# Side-chain preferences of a minibinder against the capsule synthesis protein PGA_cap

A phenylalanine ends the last strand of the target sequence, taken from the capsule synthesis protein PGA_cap of Pseudomonadota. The first strand of a 91-residue minibinder was modelled alongside it. All structures and all effects of substitutions came from computational prediction, and none was measured.

Target: MAGVTLWLTGDVMTGRGIDQILPHPGDPRIFESYMNSAIDYVRLAERVTGPIPHPVDFPYLWGDALAWLERQAPDLRLINLETSVTTSDDAEPKGIQYRMHPANLPVLAAARVDACVLANNHVQDWGRRGLCETLKVLGEAGYATAGAGLDRHQARVPARF

Starting binder: NYEIEITAYNIKDLDEEIGEELSDEELALYLIEMAKEEVGDEKDDNVEKHKVDDGIDILKVNLSDDGSAIIVVFPSSDTVITLIVRKDSNQ

Predicted structure:
Amino acid sequence: MAGVTLWLTGDVMTGRGIDQILPHPGDPRIFESYMNSAIDYVRLAERVTGPIPHPVDFPYLWGDALAWLERQAPDLRLINLETSVTTSDDAEPKGIQYRMHPANLPVLAAARVDACVLANNHVQDWGRRGLCETLKVLGEAGYATAGAGLDRHQARVPARF
Amino acid sequence: NYEIEITAYNIKDLDEEIGEELSDEELALYLIEMAKEEVGDEKDDNVEKHKVDDGIDILKVNLSDDGSAIIVVFPSSDTVITLIVRKDSNQ
């Protein structure tokens, strides 16, 4: 009666204010209609909760989920990563663009992520350079990726486990 | 032991490729048929449909005694994920 347990979570976004409170905050400049700086998202949260520590450690982002994951002991951990991992400043002309500094990548290791899905509507938020850097950084760190590539052919190559 | 194959698609890229805009369910069924063709197994399977929170649909199909396809649709991020899970029959 053996089975396999998969943990899949969507909408993992580590940009905006989250990148800014992690140990290696990137350039806070953003290009949204009502916001020019990701620091302003931190300030908004602080209006509600009071001061937020800077930096927080990498497990902080996941809160109670880490204890839950330990109890569930999934065989494979897959996230839909809705954030470019890049220092690119080539923002696409759209309403929202998400990026996280590559040095903050250990935030994914805190949840023992195995694979990142990158087919989402944010994969090219920071241009082709941003996409290329994201793929390079994830690959060098040992993450499998699915859904993104330099062309459609590469994007369709499956991740295997 | 299991073997897991993960493929992901941007929904808008698929709509363009298909030439029409499909509902989440239609898209999942389309991808199930593609998975059946890839595996080469033509057994008739029951589709299990699960809704997880608003806007996330999961369809599961047993393709053979040793394999299943799972389709997960995240419409808010324009993403659909196909997982093919196979048992290692020499275990």

Each candidate carried substitutions in the best binder so far, termed the reference.

## 1. Ile4Leu/Val72Lys/Ser77Tyr

Ile4 contacted target Leu76 and Phe161, Val72 lay against target Leu8, and Ser77 hydrogen-bonded to target Asn80, Glu82 and Asn121. Predicted binding strength shrank sharply. The candidate could not be placed reliably, although a charge beside target Leu8 or lost hydrogen bonds may have contributed.

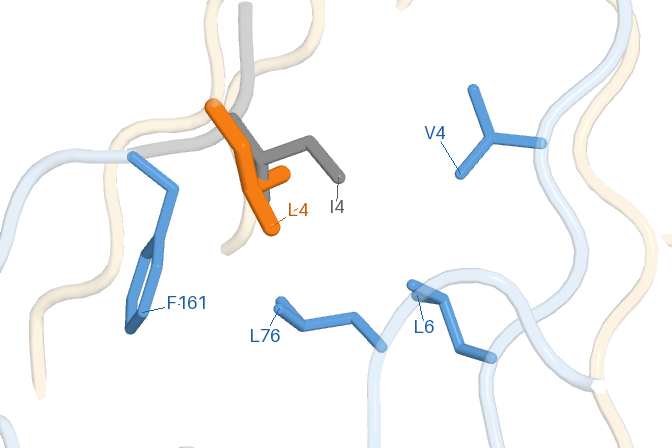
Ile4Leu near target Val4, Leu6, Leu76 and Phe161, with the old side chain gray, the new orange and target residues blue. Each close-up shows one of several predicted models, with close polar atoms joined by dashes; the description keeps to bonds found in a majority of the models.

## 2. Glu3Asn/Ile4Leu/Ala8Met

Glu3 grazed target Phe161, while Ile4 and Ala8 rested on target Leu76 and Ala146. Interaction was predicted to be disfavoured. Met8 also reached target Val117, Ala119 and Gly147, but the binder shifted, perhaps to accommodate it, and its Asn10 lost a hydrogen bond to target Ala119.

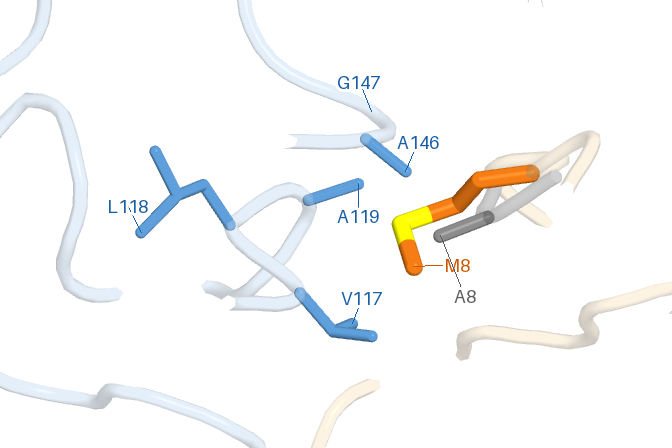
Ala8Met near target Val117, Ala119, Ala146 and Gly147.

## 3. Ile4Thr/Ile6Lys/Glu16Asp

The two isoleucines covered target Leu76, Leu78 and Phe161, and Glu16 formed a salt bridge with target Arg152. In the model, this candidate looked like a far worse binder than the reference. No dependable pose emerged, plausibly because polar and charged side chains suited that hydrophobic patch poorly.

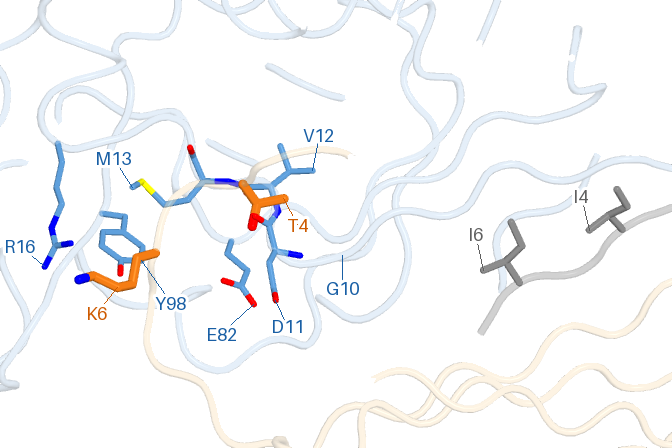
Ile6Lys and Ile4Thr overlaid on the reference pose, with target Asp11, Met13, Arg16 and Tyr98 drawn.

## 4. Glu3Met/Ile81Val

Glu3 lay at the fringe of target Phe161, and Ile81 contacted target Leu8 and Val117. Computed binding strength persisted, and the reference was kept. Val81 held only target Val117, suggesting that its contact with Leu8 was dispensable, while Met3 remained peripheral.

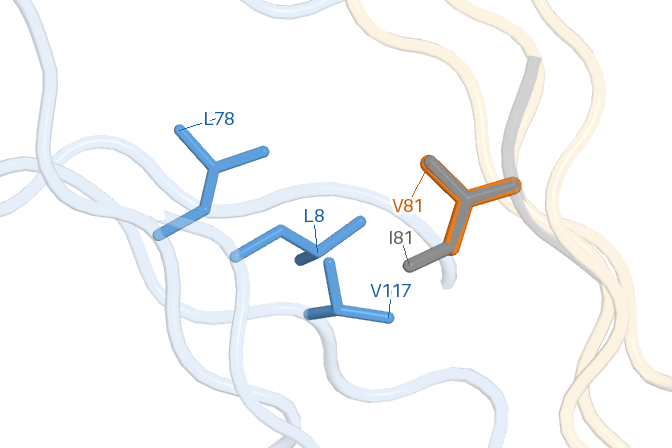
Ile81Val near target Leu8, Leu78 and Val117.

## 5. Leu14Asp/Glu17Tyr/Asp78Tyr

Leu14 brushed target Arg156, Glu17 formed a salt bridge with it, and Asp78 touched target Asn121. Interaction was expected to be disfavoured. Tyr78 still met target Asn121, but Asp14 and Tyr17 made no stable contact. The lost salt bridge may have mattered, as may a lost hydrogen bond from binder Thr79 to target Asn120.

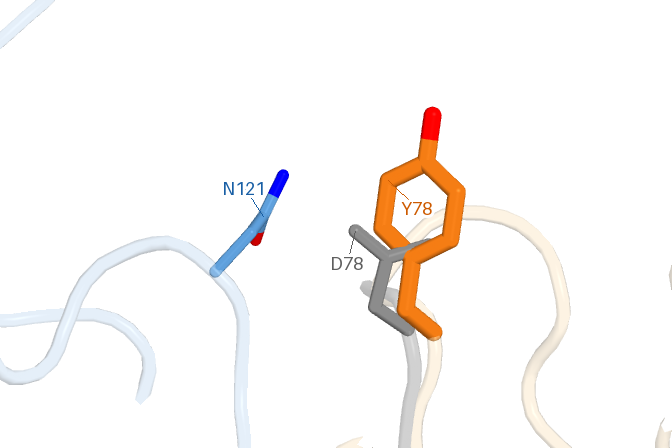
Asp78Tyr beside target Asn121.

## 6. Glu17Asp/Leu63Asp/Phe74Leu

Glu17 paired with target Arg156, Leu63 had no regular partner, and Phe74 lay on target Leu8 and Gly10. The modelled candidate looked neither better nor worse than the reference and was set aside. Asp17 bridged target Arg152 and Arg156, suggesting that a shorter acid sufficed, and Leu74 moved to target Asn80.

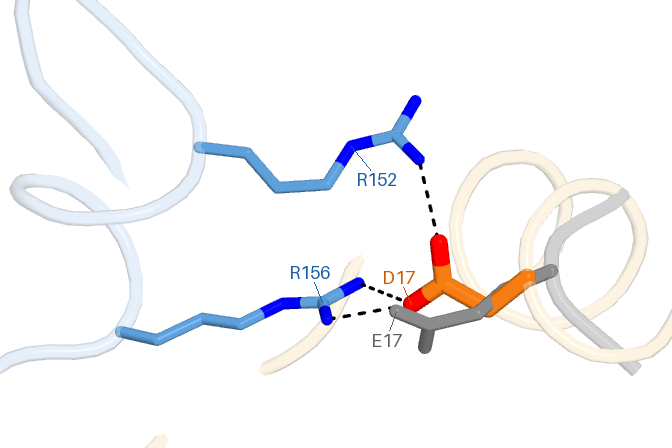
Glu17Asp with target Arg152 and Arg156.

## 7. Thr79Phe/Ile81Met

Thr79 hydrogen-bonded to the backbone of target Asn120, and Ile81 touched target Leu8 and Val117. Predicted binding strength shrank. Phe79 lay against target Asn80, Val117 and Ala119, while Met81 kept only target Leu8. The added bulk apparently did not repay the lost hydrogen bond and reduced packing elsewhere.

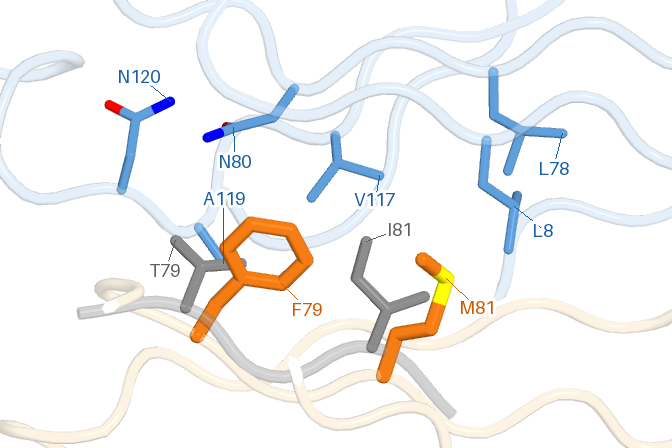
Thr79Phe and Ile81Met near target Leu8, Asn80, Val117, Ala119 and Asn120.

## 8. Ile4Trp/Glu5Pro/Thr7Asp

Ile4 shared a backbone hydrogen bond with target Phe161, Glu5 formed a salt bridge with target Arg160, and Thr7 skimmed target Arg156 and Pro158. Interaction was predicted to be strongly disfavoured, and the pose was uncertain. Proline lacks both an acidic group and a backbone NH and may have disrupted the strand, though its effect was not isolated.

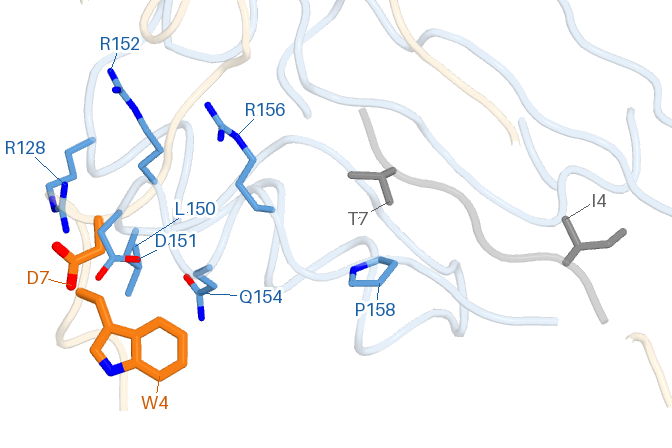
Thr7Asp and Ile4Trp overlaid on the reference pose, with target Arg152, Gln154, Arg156 and Pro158 drawn.

## 9. Tyr2Gln/Ala8Leu

Tyr2 hydrogen-bonded to the backbone of target Ala2 and covered target Gly3 and Val4, while Ala8 faced target Ala146. The prediction indicated a far worse binder than the reference. Without a reliable pose, lost aromatic packing could not be distinguished from crowding at position 8.

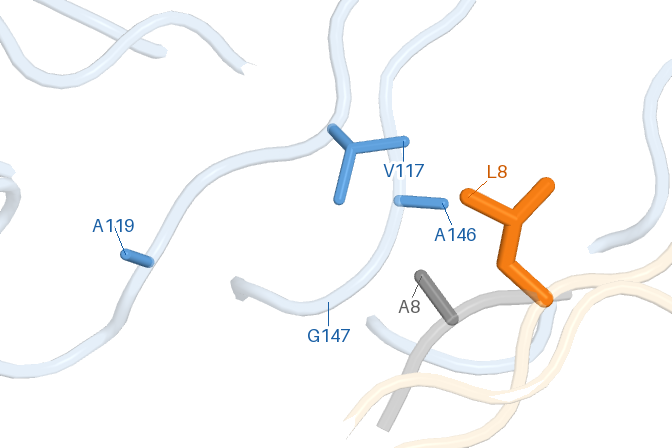
Ala8Leu near target Val117, Ala119, Ala146 and Gly147.

## 10. Ile4Leu/Ala8Leu/Phe74His

Ile4 rested on target Leu76, Ala8 on target Ala146, and Phe74 on target Leu8 and Gly10. Computed binding strength persisted, so the reference stood. In a different pose, Leu8 of the binder met target Ala119, Gly147 and the His153 backbone, while Leu4 and His74 largely disengaged. A larger residue at position 8 thus seemed to require repositioning.

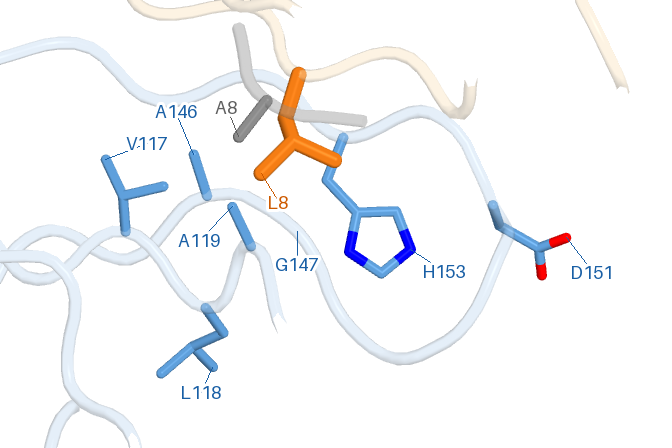
Ala8Leu with target Ala119, Ala146, Gly147 and His153.

## 11. Lys43Ser/Leu83Ile

Lys43, in a loop, had no stable target contact, and Leu83, in the fourth strand, only grazed target Leu6 and Leu78. Interaction was predicted to be favoured, and this candidate became the reference. Ile83 settled against target Leu6, while Ser43 remained uninvolved. A β-branched side chain may have suited the strand better, but neither substitution was tested alone.

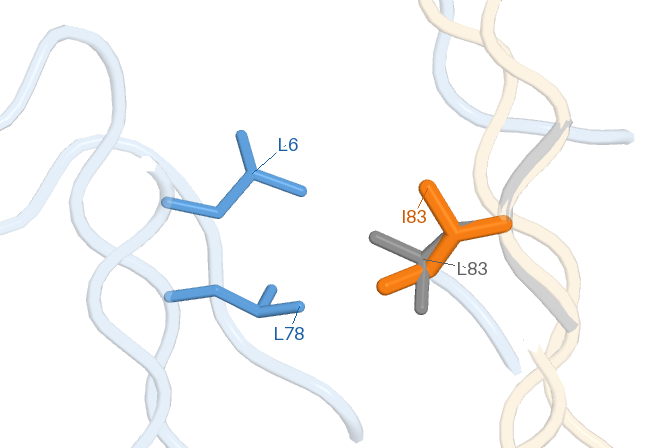
Leu83Ile near target Leu6 and Leu78.

## 12. Ile4Val/Ile6Val/Asn10Arg

The isoleucines contacted target Leu76, Leu78 and Phe161, and Asn10 hydrogen-bonded to the backbone of target Ala119. The modelled candidate looked about as good as the reference, which was retained. Both valines kept their backbone pairing, but Val6 lost its packing. Contacts from Arg10 to target Ala119 and Asn120 possibly compensated.

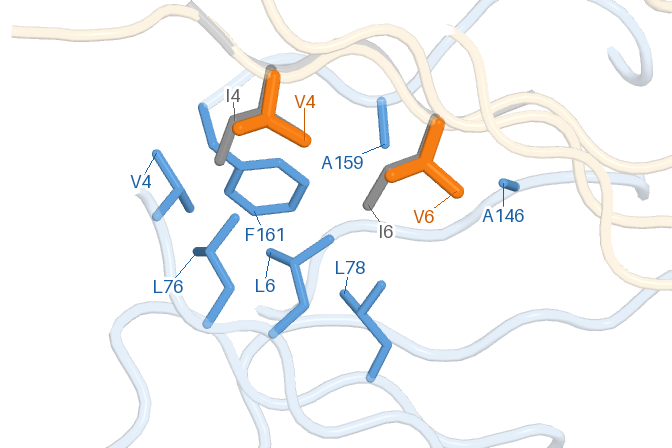
Ile4Val and Ile6Val near target Leu76, Leu78, Ala159 and Phe161.

## 13. Ile4Phe/Ile6Val/Phe74Arg

Ile4 lay against target Leu76, Ile6 against target Leu78 and Phe161, and Phe74 against target Leu8 and Gly10. Predicted binding strength grew, and all three substitutions were carried forward.

Phe4 spanned target Val4, Asp75, Leu76 and Phe161, Val6 preserved the isoleucine's contacts, and Arg74 left the interface. The binder shifted, and its second strand gained a backbone hydrogen bond from Asp57 to target Leu8 and a contact from Ile58 to target Trp7. Broader aromatic packing and this strand pairing were plausible contributors.

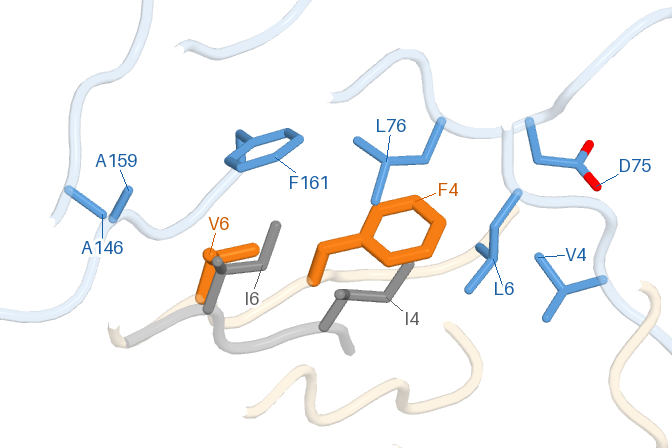
Ile4Phe and Ile6Val near target Val4, Asp75, Leu76 and Phe161.

## 14. Phe4Ile/Ile58Val/Pro75Leu

Phe4 covered the patch around target Leu76, Ile58 touched target Trp7, Trp68 and Gln72, and Pro75 met target Asn80. Interaction was expected to be disfavoured. Ile4 reached only target Leu76 and Phe161, Val58 disengaged, and Leu75 moved to target Val117. Backbone bonds to target Leu6 and Leu8 also vanished, suggesting that packing and strand pairing supported each other.

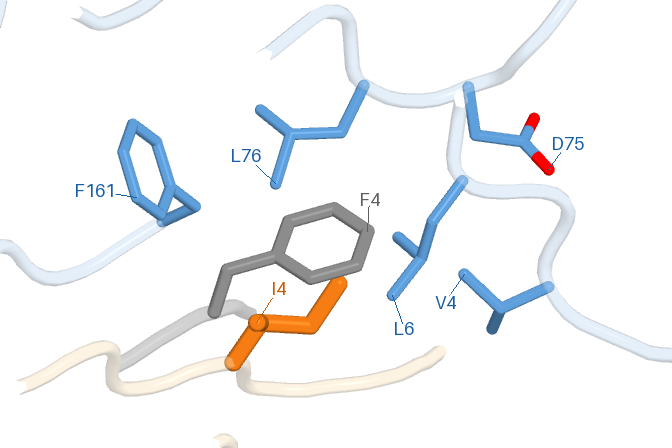
Phe4Ile near target Val4, Asp75, Leu76 and Phe161.

## 15. Leu63Val/Asp78Arg/Thr79Leu

Leu63 now lay along target Ala2, Gly3 and Val4. Asp78 hydrogen-bonded to target Asn121 close to the acidic Glu82, and Thr79 made only glancing contacts. In the model, the candidate looked like a far worse binder. Val63 detached, Arg78 touched target Asn121 without hydrogen bonding, and Leu79 met target Val117. Any relief of charge repulsion was apparently outweighed by the losses.

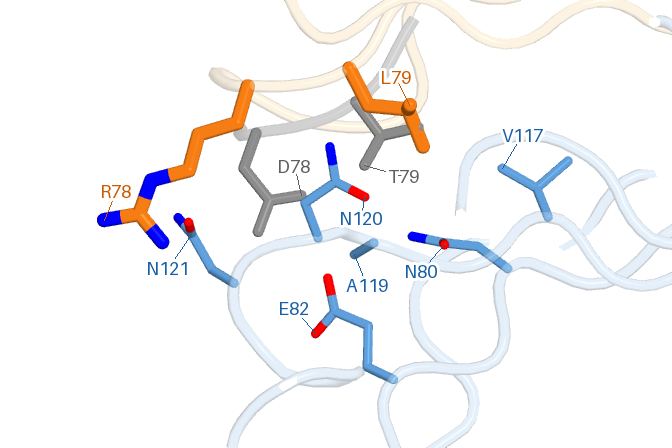
Asp78Arg and Thr79Leu near target Glu82, Val117, Asn120 and Asn121.

## 16. Val6Phe/Asp13Glu/Asp78Thr

Val6 contacted target Leu78 and Phe161, Asp13 brushed target Arg152 and Arg156, and Asp78 hydrogen-bonded to target Asn121. Predicted binding strength shrank greatly. Phe6 reached further, to target Ala115, Val117 and Ala144, and Glu13 formed a salt bridge with target Arg152. However, Thr78 scarcely met the target, and binder Asn10 and Asp57 lost hydrogen bonds, which probably cost more than the new contacts supplied.

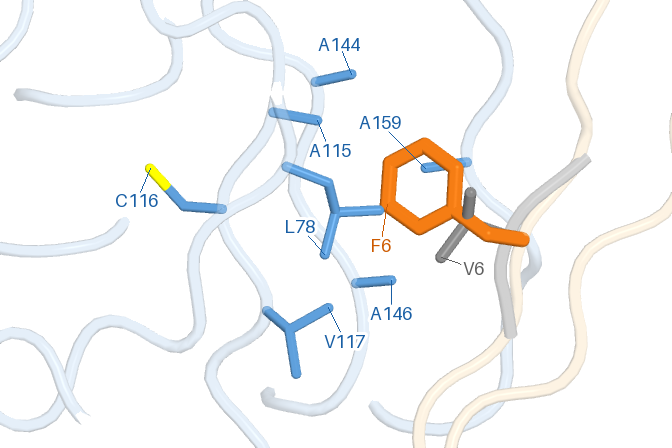
Val6Phe near target Leu78, Ala115, Val117, Ala144 and Ala146.

## Final design and target preferences

Candidate 13 was the overall best. It differed from the start by Ile4Phe/Ile6Val/Lys43Ser/Phe74Arg/Leu83Ile and was predicted to bind far better, through a confidently modelled interface.

Final binder: NYEFEVTAYNIKDLDEEIGEELSDEELALYLIEMAKEEVGDESDDNVEKHKVDDGIDILKVNLSDDGSAIIVVRPSSDTVITIIVRKDSNQ

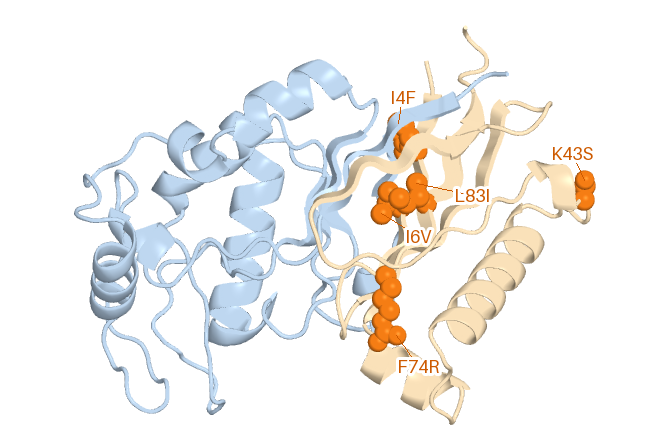
The final complex, with the target pale blue, the binder pale orange and side chains that differ from the start as orange spheres.

The predictions favoured a binder that paired its first strand with target Ala159 and Phe161, and its second with target Val4, Leu6 and Leu8. Hydrophobic side chains accompanied this pairing: an aromatic ring at binder position 4, valine or isoleucine at 6, a small alanine at 8, isoleucine at 58 against the target's tryptophans, leucine at 63, and β-branched residues at 81 and 83. At the polar edge, the favoured design set acids at 5, 16 and 17 against target Arg160, Arg152 and Arg156, and used Asn10 and Asp78 to hydrogen-bond to target Asn121.

The predictions disfavoured candidates with proline at 5, lysine or phenylalanine at 6, lysine at 72, bulky residues at 77 or 79, or a replacement for Asp78, although each came with other substitutions. Extra side-chain contact was generally not favoured when it came at the expense of the interface's hydrogen bonds.